Q: One glutamate on the target, a DUF1018 domain-containing protein from Bacteroidota, meets a tyrosine, a lysine, a methionine and a phenylalanine from a 77-residue minibinder.

The target sequence is: MENNKQGIDIVNEVLEACIMAYPVSSFIISLYKQYISRGSLSRKQLQGLYGKASKIEDLPPGKLAALEALIHRMPTRIKSEKPAPKPMFEKDETTGTLIQAILAKFPQHKQVLFIKNKFDNNEKLSPAELADLKRFAKLILK

The starting binder is: SGEERAEDAATDAELAGLSPAERIRFLLSVGRAYMKLKRRLAKRAKSLADLDRLLAATPEFRRLRRRFHRGIRALLQ

Co-folded model of the target and the binder:
């Protein structure tokens, strides 16, 4: 819901403009990385983004004003972090536990090491890979 | 799609062959084209919903957006 398909994603718009203005800024690049992976930035991060964006000569003033308005609409203080449903990028903790348990007993298991590498890189496991992992777990648990 | 997957692989191969300085130049060049096209489409749009439709319906925009984003990812490496 929150994701405003009805309107322009102003945070993305300002981030892209900042990347163009500050392509070597580790601050801007890390904000972009977080926004892409989590779908959100904190109020303080948005204020920092606003500060950088305000110095961009060619930034349309309407975008800067929209970002400022967004920041002002955010909950005051620290409650903006209420657990909203996270994006669908699943890192299933149960899957991670199974991988660790298997490798604790069979540290050279090539198939599970391959799955671990995908899991650690936040790659979605295929149904076949999940089935293989469950099969290996059954062998370990009895 | 398969066509988009092939285009993205070619973009990644292009970026892999670039030095860090060349990757910044790639990003700025692609980003300028991407931003210019987006502004042109925004001038034609009658509403924000119409803009979203125009962007989604423009293959050149989608290709430039993917190249731009992959350029940024290459800087994170």
């Amino acid at each position: 819901m929150e994701n405003n398909k009805q309107g322009i994603d102003i945070v993305n718009e300002v981030l892209e403009a900042c990347i163009m203005a500050y392509p070597v800024s580790s601050f801007i690049i890390s904000l972009y990385k977080q926004y892409i992976s989590r779908g959100s930035l904190s109020r303080k991060q948005l204020q920092g983004l606003y500060g950088k964006a305000s110095k961009i000569e060619d930034l349309p003033p309407g975008k800067l004003a929209a970002l400022e308005a967004l920041i002002h609409r955010m909950p005051t203080r620290i409650k903006s972090e209420k657990p909203a449903p996270k994006p669908m990028f699943e890192k299933d903790e149960t899957t991670g536990t199974l991988i660790q348990a298997i490798l604790a007993k069979f540290p050279q298991h090539k198939q599970v090491l391959f799955i671990k590498n995908k899991f650690d890189n936040n790659e979605k496991l295929s149904p076949a890979e999940l089935a293989d992992l469950k099969r290996f777990a059954k062998l370990i648990l009895k | 799609s398969g066509e988009e997957r092939a285009e993205d692989a070619a973009t990644d191969a292009e970026l892999a062959g670039l030095s860090p300085a060349e990757r910044i130049r790639f990003l700025l060049s692609v980003g300028r084209a991407y931003m210019k096209l987006k502004r042109r489409l925004a001038k034609r749009a009658k509403s924000l919903a119409d803009l979203d439709r125009l962007l989604a319906a423009t293959p050149e925009f989608r290709r430039l957006r993917r190249r731009f984003h992959r350029g940024i990812r290459a800087l994170l490496q």

How is the interface arranged around that glutamate?

A: All structures and binding effects here are predictions, and none of these binders has been made or assayed. The glutamate is the target's Glu16, on a helix with Glu13, Ile19 and Met20. Binder helix 2 lies against this helix and the following loop at Pro23 and Val24. Binder helix 4 spans from Glu16 to the target's next helix, which carries Ile29, Tyr32 and Lys33, while helix 3 reaches a target loop at Gly7 and Ile8.

Q: What does Leu48→Lys do in binder helix 3?

A: It is predicted to be neutral, so the start remains the working design. Leucine rests against the target's Gly7 and Ile8, and lysine keeps only Ile8. Its long hydrocarbon stem may be an adequate substitute.

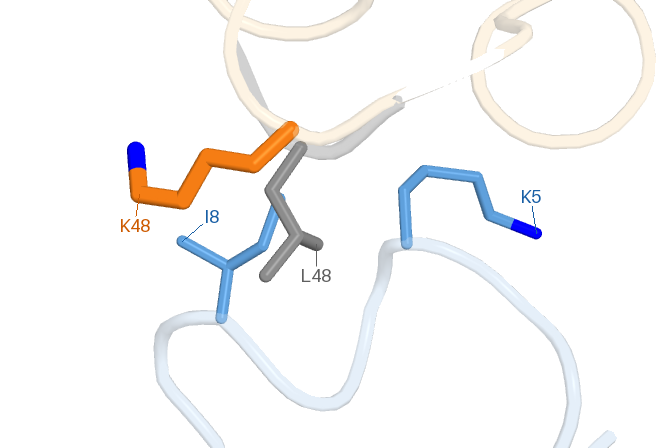
Leu48→Lys near target Lys5 and Ile8, with the old binder overlaid on the new pose; old side chains are gray, new ones orange and target residues blue. Each close-up shows one of several predicted models, with close polar atoms joined by dashes; a bond that most other predictions lack is treated as absent in the text.

Q: And Phe68→Met, in helix 4?

A: Predicted affinity decreases sharply. The phenylalanine lies against the target's Glu16 and Met20, and the mutant has no reliable placement. Methionine is also hydrophobic, but a flexible chain probably cannot replace a broad, rigid ring.

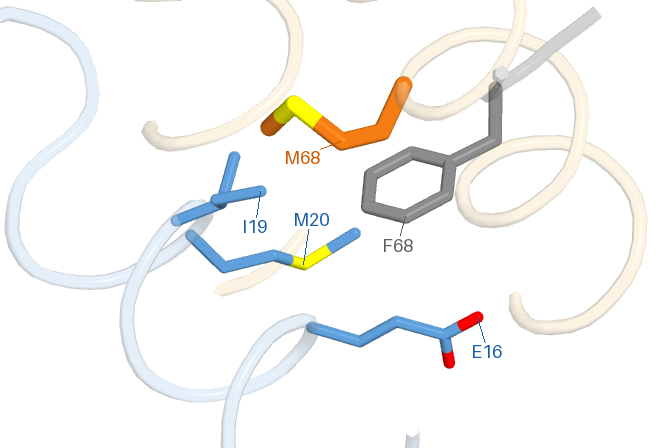
Phe68→Met with target Glu16, Ile19 and Met20.

Q: How does Lys38→Glu, in helix 2, fare?

A: It underperforms in silico. Lys38 forms salt bridges with the target's Glu13 and Glu16. The mutant's position is uncertain, but a negative charge facing two others would be expected to repel them.

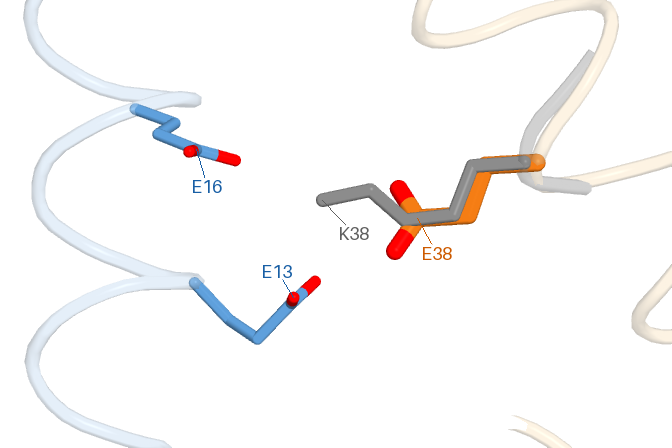
Lys38→Glu overlaid on the earlier pose, beside target Glu13 and Glu16.

Q: What about an uncharged residue there, Lys38→Asn?

A: The predicted effect is strongly negative, with no dependable binding arrangement. Asparagine is short and cannot form either salt bridge, which suggests that avoiding repulsion is not enough. The contacts do not explain why it fares worse than glutamate.

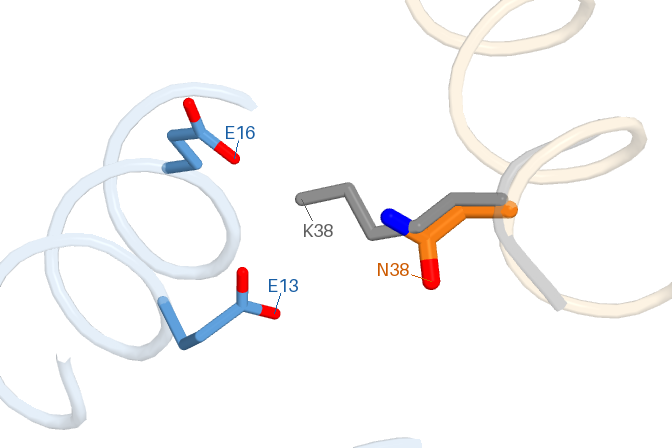
Lys38→Asn overlaid on the earlier pose, beside target Glu13 and Glu16.

Q: What happens with Tyr34→Trp, on the same helix?

A: The modelled interface deteriorates badly. Tyr34 both leans on the target's Glu16 and hydrogen-bonds to it, whereas the mutant cannot be placed with confidence. Tryptophan is bulkier and holds its donor elsewhere, so it likely cannot do both jobs.

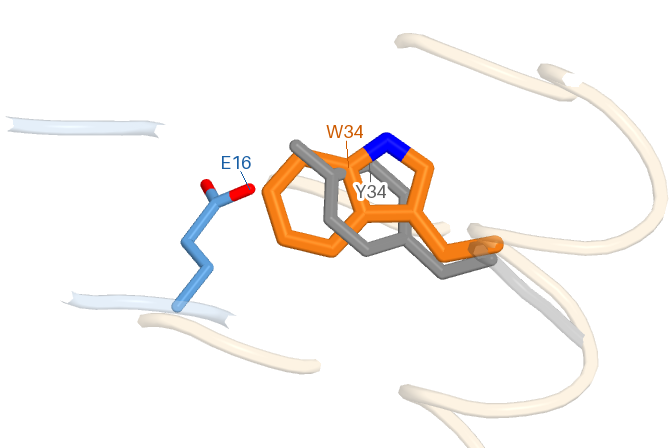
Tyr34→Trp superimposed on the earlier pose, with target Glu16.

Q: How about Met35→Leu + Arg73→Asp, in helices 2 and 4?

A: Predicted affinity increases, and this becomes the working design. Leu35 keeps methionine's contact with target Glu16 but loses Met20. Arg73 has no steady partner, whereas Asp73 forms a salt bridge with target Lys33. The binder's Leu27 also gains contact with target Ile19. The new charge pair is a plausible contributor, though neither mutation is seen alone.

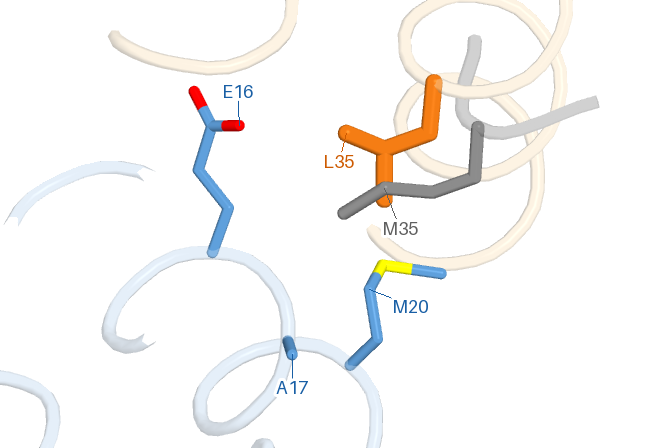
Met35→Leu with target Glu16, Ala17 and Met20.

Q: What is the effect of Ala13→Glu, in helix 1?

A: Predicted affinity is essentially unchanged, and the mutation is not kept. Neither side chain makes steady contact with the target, which probably leaves the added charge little to act on.

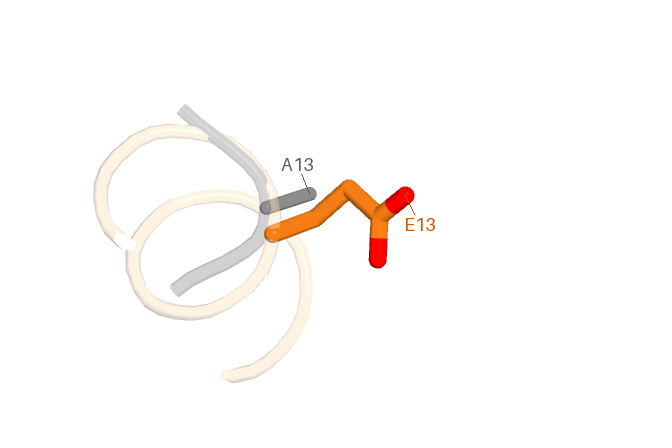
Ala13→Glu, with no target residue close enough to draw.

Q: And Leu76→Ile, near the end of helix 4?

A: The mutant performs about level in silico, so Leu76 stays. Both isomers sit against the target's Ile29 and Lys33, suggesting that this patch accepts either branching pattern.

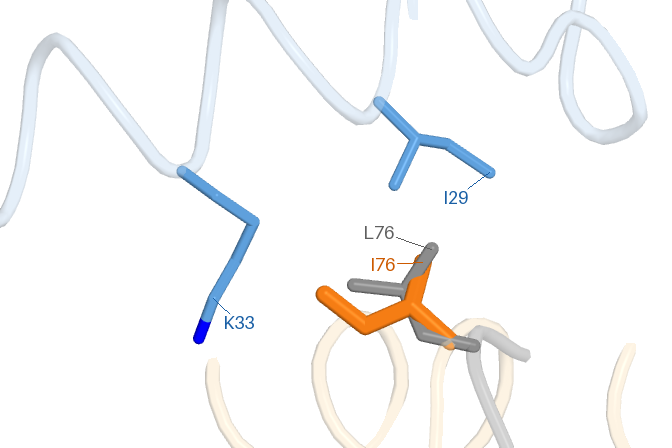
Leu76→Ile with target Ile29 and Lys33.

Q: What comes of Leu48→Ile + Phe68→Ile?

A: The pair is predicted to be highly deleterious. In the working design, Leu48 only grazes the target's Gln6, Gly7 and Ile8, and Phe68 now rests on target Ile19. The mutant finds no convincing fit. Losing the ring is the likelier cause, given the methionine result, but the two effects are not separated.

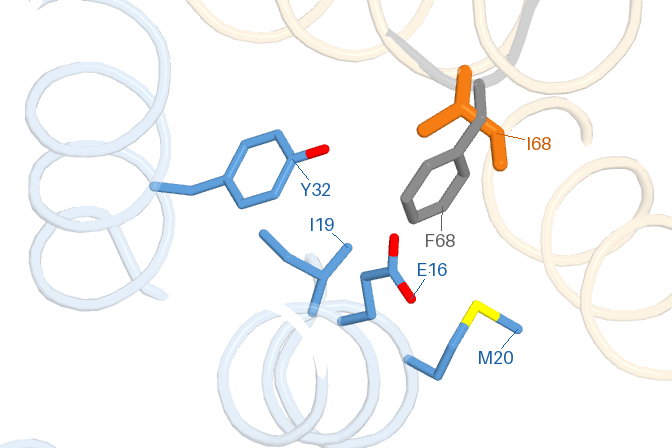
Phe68→Ile overlaid on the earlier pose, among target Glu16, Ile19, Met20 and Tyr32.

Q: How does Leu28→Arg, in helix 2, compare?

A: It underperforms by a wide margin in silico. Leucine nestles against the target's Met20 and Pro23, which arginine hardly reaches, although binder Leu35 picks up Met20. A charged group seems poorly suited to this nonpolar patch.

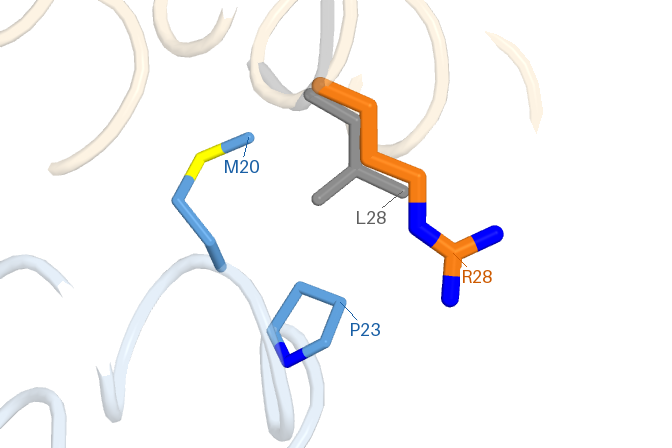
Leu28→Arg near target Met20 and Pro23, with the old binder overlaid on the new pose.

Q: What about Leu35→Met + Ile72→Asn?

A: Predicted affinity decreases greatly, and the binder's placement becomes unclear. Position 35, beside target Glu16, returns to its starting residue. On helix 4, Ile72 covers the target's Ile19 and Tyr32, and burying a polar amide there would probably be costly, though the pair cannot establish that.

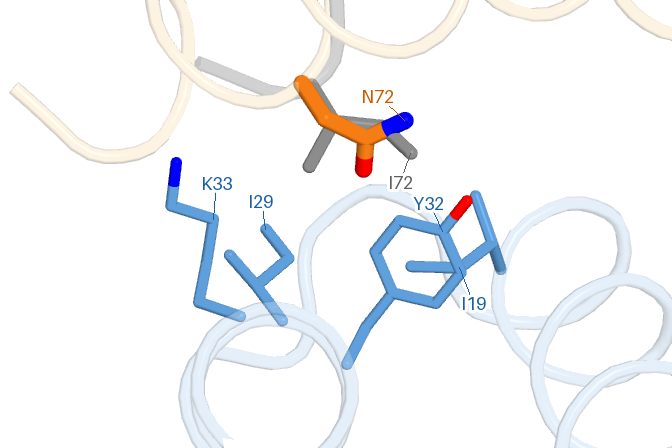
Ile72→Asn superimposed on the earlier pose, with target Ile19, Ile29, Tyr32 and Lys33.

Q: And Leu27→Asp + Leu76→Thr?

A: The predicted effect is large and negative, with no trustworthy model of the complex. Leu27 on helix 2 contacts target Ile19, and Leu76 contacts target Ile29 and Lys33. Both mutations trade hydrophobic surface for a smaller, more polar group, so either or both could be responsible.

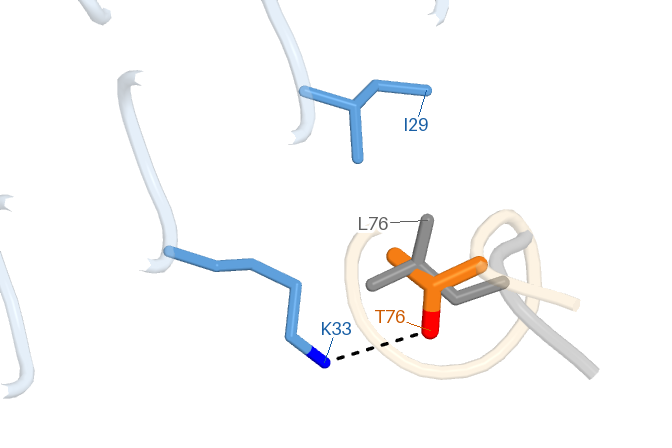
Leu76→Thr with target Ile29 and Lys33.

Q: What does Phe68→Ala do?

A: The modelled interface deteriorates severely. Phenylalanine reaches the target's Ile19, while the mutant settles into no clear position. Cutting the side chain back to a methyl group presumably leaves a gap between the proteins.

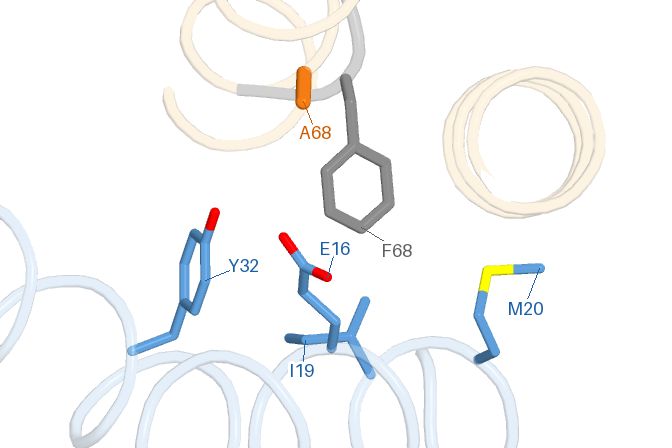
Phe68→Ala overlaid on the earlier pose, among target Glu16, Ile19, Met20 and Tyr32.

Q: How does Leu48→Pro fare?

A: It outperforms the working design in silico and is carried forward. Leucine only brushes the target loop from Gln6 to Ile8, whereas proline sits against Gly7. Proline often disrupts helices, but it can be tolerated near their beginnings, and its compact ring may fit well against a residue with no side chain.

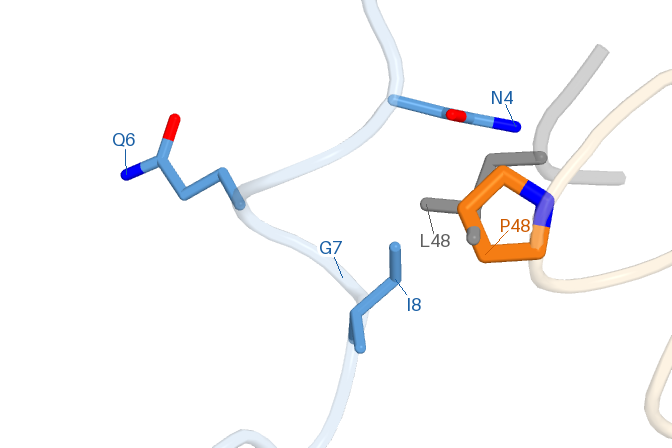
Leu48→Pro with target Asn4, Gln6, Gly7 and Ile8.

Q: What happens with Leu28→Ile?

A: It is predicted to be deleterious. Both residues touch the target's Met20 and Pro23, so the contacts do not account for the difference. Isoleucine branches closer to the backbone, which may alter the fit or suit the helix less well.

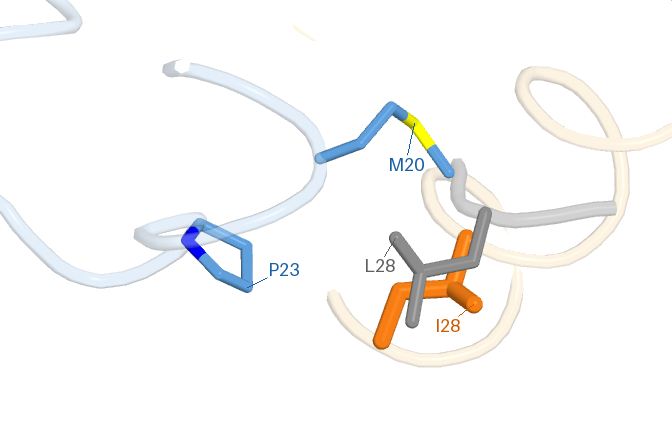
Leu28→Ile with target Met20 and Pro23.

Q: And Leu28→Phe + His69→Tyr, in helices 2 and 4?

A: Predicted affinity decreases steeply. Phe28 retains the target's Met20 and Pro23. His69 lies against target Tyr32 and hydrogen-bonds to it; Tyr69 stays against that ring but bonds to target Asn12 and Glu16 instead. Binder Phe68 also gains Met20. The larger rings might strain the fit, but the contacts give no clear cause, and added contacts evidently need not help.

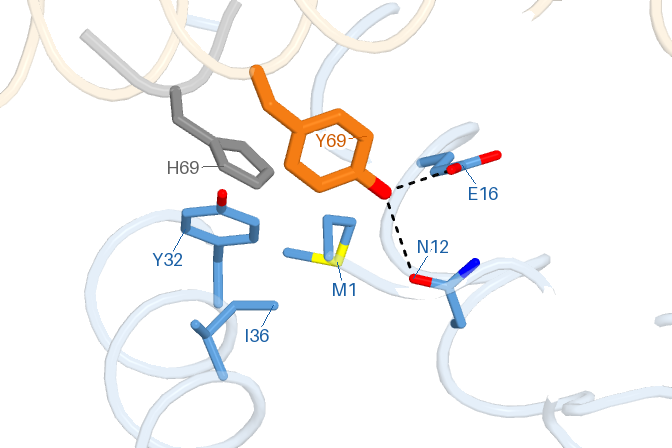
His69→Tyr with target Asn12, Glu16, Tyr32 and Ile36.

Q: What is the effect of Leu75→Val, in helix 4?

A: The modelled interface improves greatly, making this the working design. Leucine presses on the target's Ile29, while valine only skims Ile29 and Pro23. Elsewhere, binder Leu27 gains target Pro23, and binder Leu76 loses target Lys33. A smaller side chain may let its neighbours settle more comfortably, though the contacts alone do not explain so large a gain.

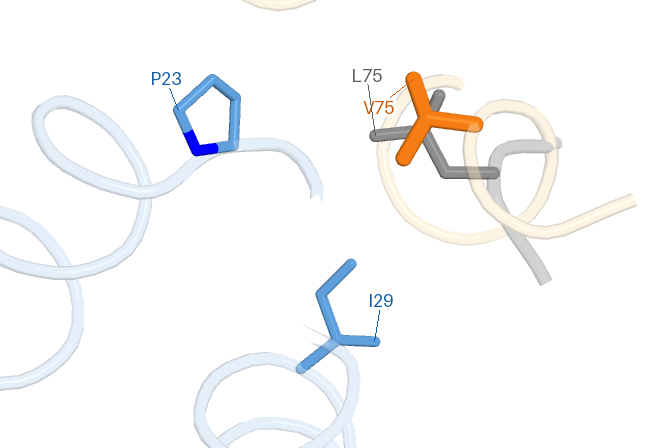
Leu75→Val with target Pro23 and Ile29.

Q: How about Gly31→Leu + Pro48→Lys, in helices 2 and 3?

A: The predicted effect is negative. Gly31 scarcely meets target Met20, whereas leucine contacts both Ile19 and Met20, and position 48 trades target Gly7 for Ile8. The binder's Arg32 gains Met20, and its Ile72 and Leu76 gain Lys33. However, its Phe68 and Ile72 both lose Ile19, and Leu27 loses Pro23. Leu31 may crowd others away from Ile19, but removing the proline could also matter.

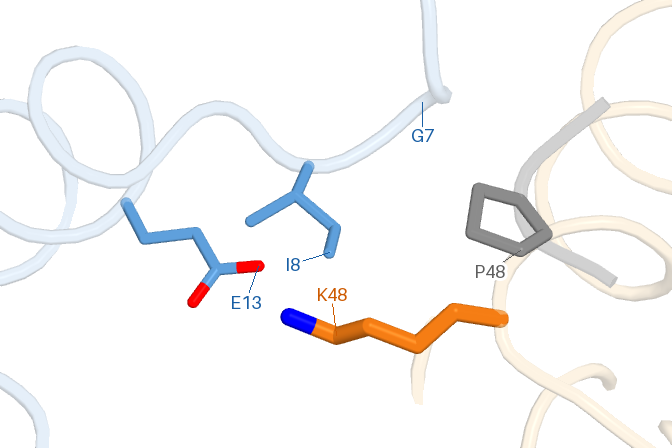
Pro48→Lys with target Gly7, Ile8 and Glu13.

Q: What does Phe68→His do?

A: This mutant underperforms heavily in silico. The binder adopts a different pose, with histidine against the target's Tyr32 and Ile36 instead of Ile19. A smaller, more polar ring apparently cannot stand in for phenylalanine.

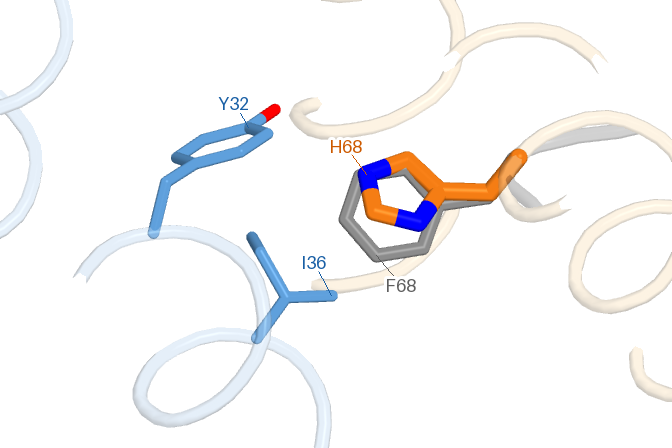
Phe68→His near target Tyr32 and Ile36, with the old binder overlaid on the new pose.

Q: Which design ranks highest overall?

A: The one carrying Met35→Leu + Leu48→Pro + Arg73→Asp + Leu75→Val. It far outperforms the start in silico, and its interface is predicted with confidence.

Its sequence is: SGEERAEDAATDAELAGLSPAERIRFLLSVGRAYLKLKRRLAKRAKSPADLDRLLAATPEFRRLRRRFHRGIDAVLQ

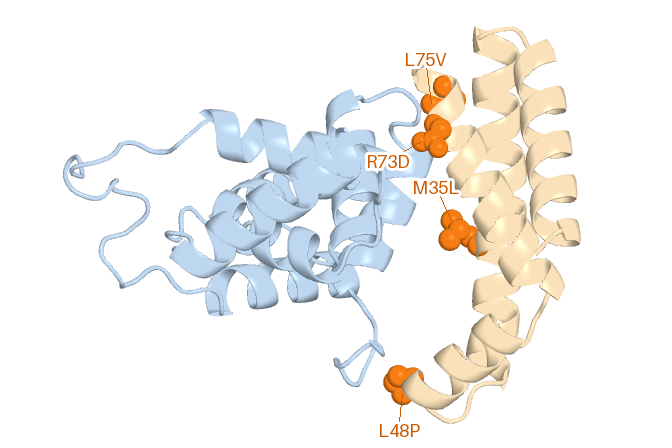
The whole final complex, with the target pale blue, the binder pale orange and side chains that differ from the start as orange spheres.

Q: What does this target want from a binder?

A: The predictions favor hydrophobic packing bordered by matched polar groups. On the binder, Phe68 and Ile72 cover target Ile19, and Ile72 also meets Ile29 and Tyr32. The binder's Ile24, Leu27 and Leu28 gather around target Pro23, with leucine preferred at 28. Binder Leu76 lies against target Ser26 and Ile29, and isoleucine does about as well there in an earlier design.

Among polar contacts, they favor binder Lys38 facing target Glu13 and Glu16, and binder Tyr34 bonding to Glu16. The best design also pairs its His69 with target Tyr32 and its Asp73 with target Lys33, although Asp73's predicted benefit is seen only together with Leu35. Compact residues are favored at two binder positions, proline at 48 and valine at 75.

The predictions argue against replacing Phe68, removing the positive charge at 38, or putting tryptophan at 34 or arginine at 28. Less directly, the paired mutations caution against polar residues at 27, 72 and 76, and against extra bulk at 28, 31 and 69.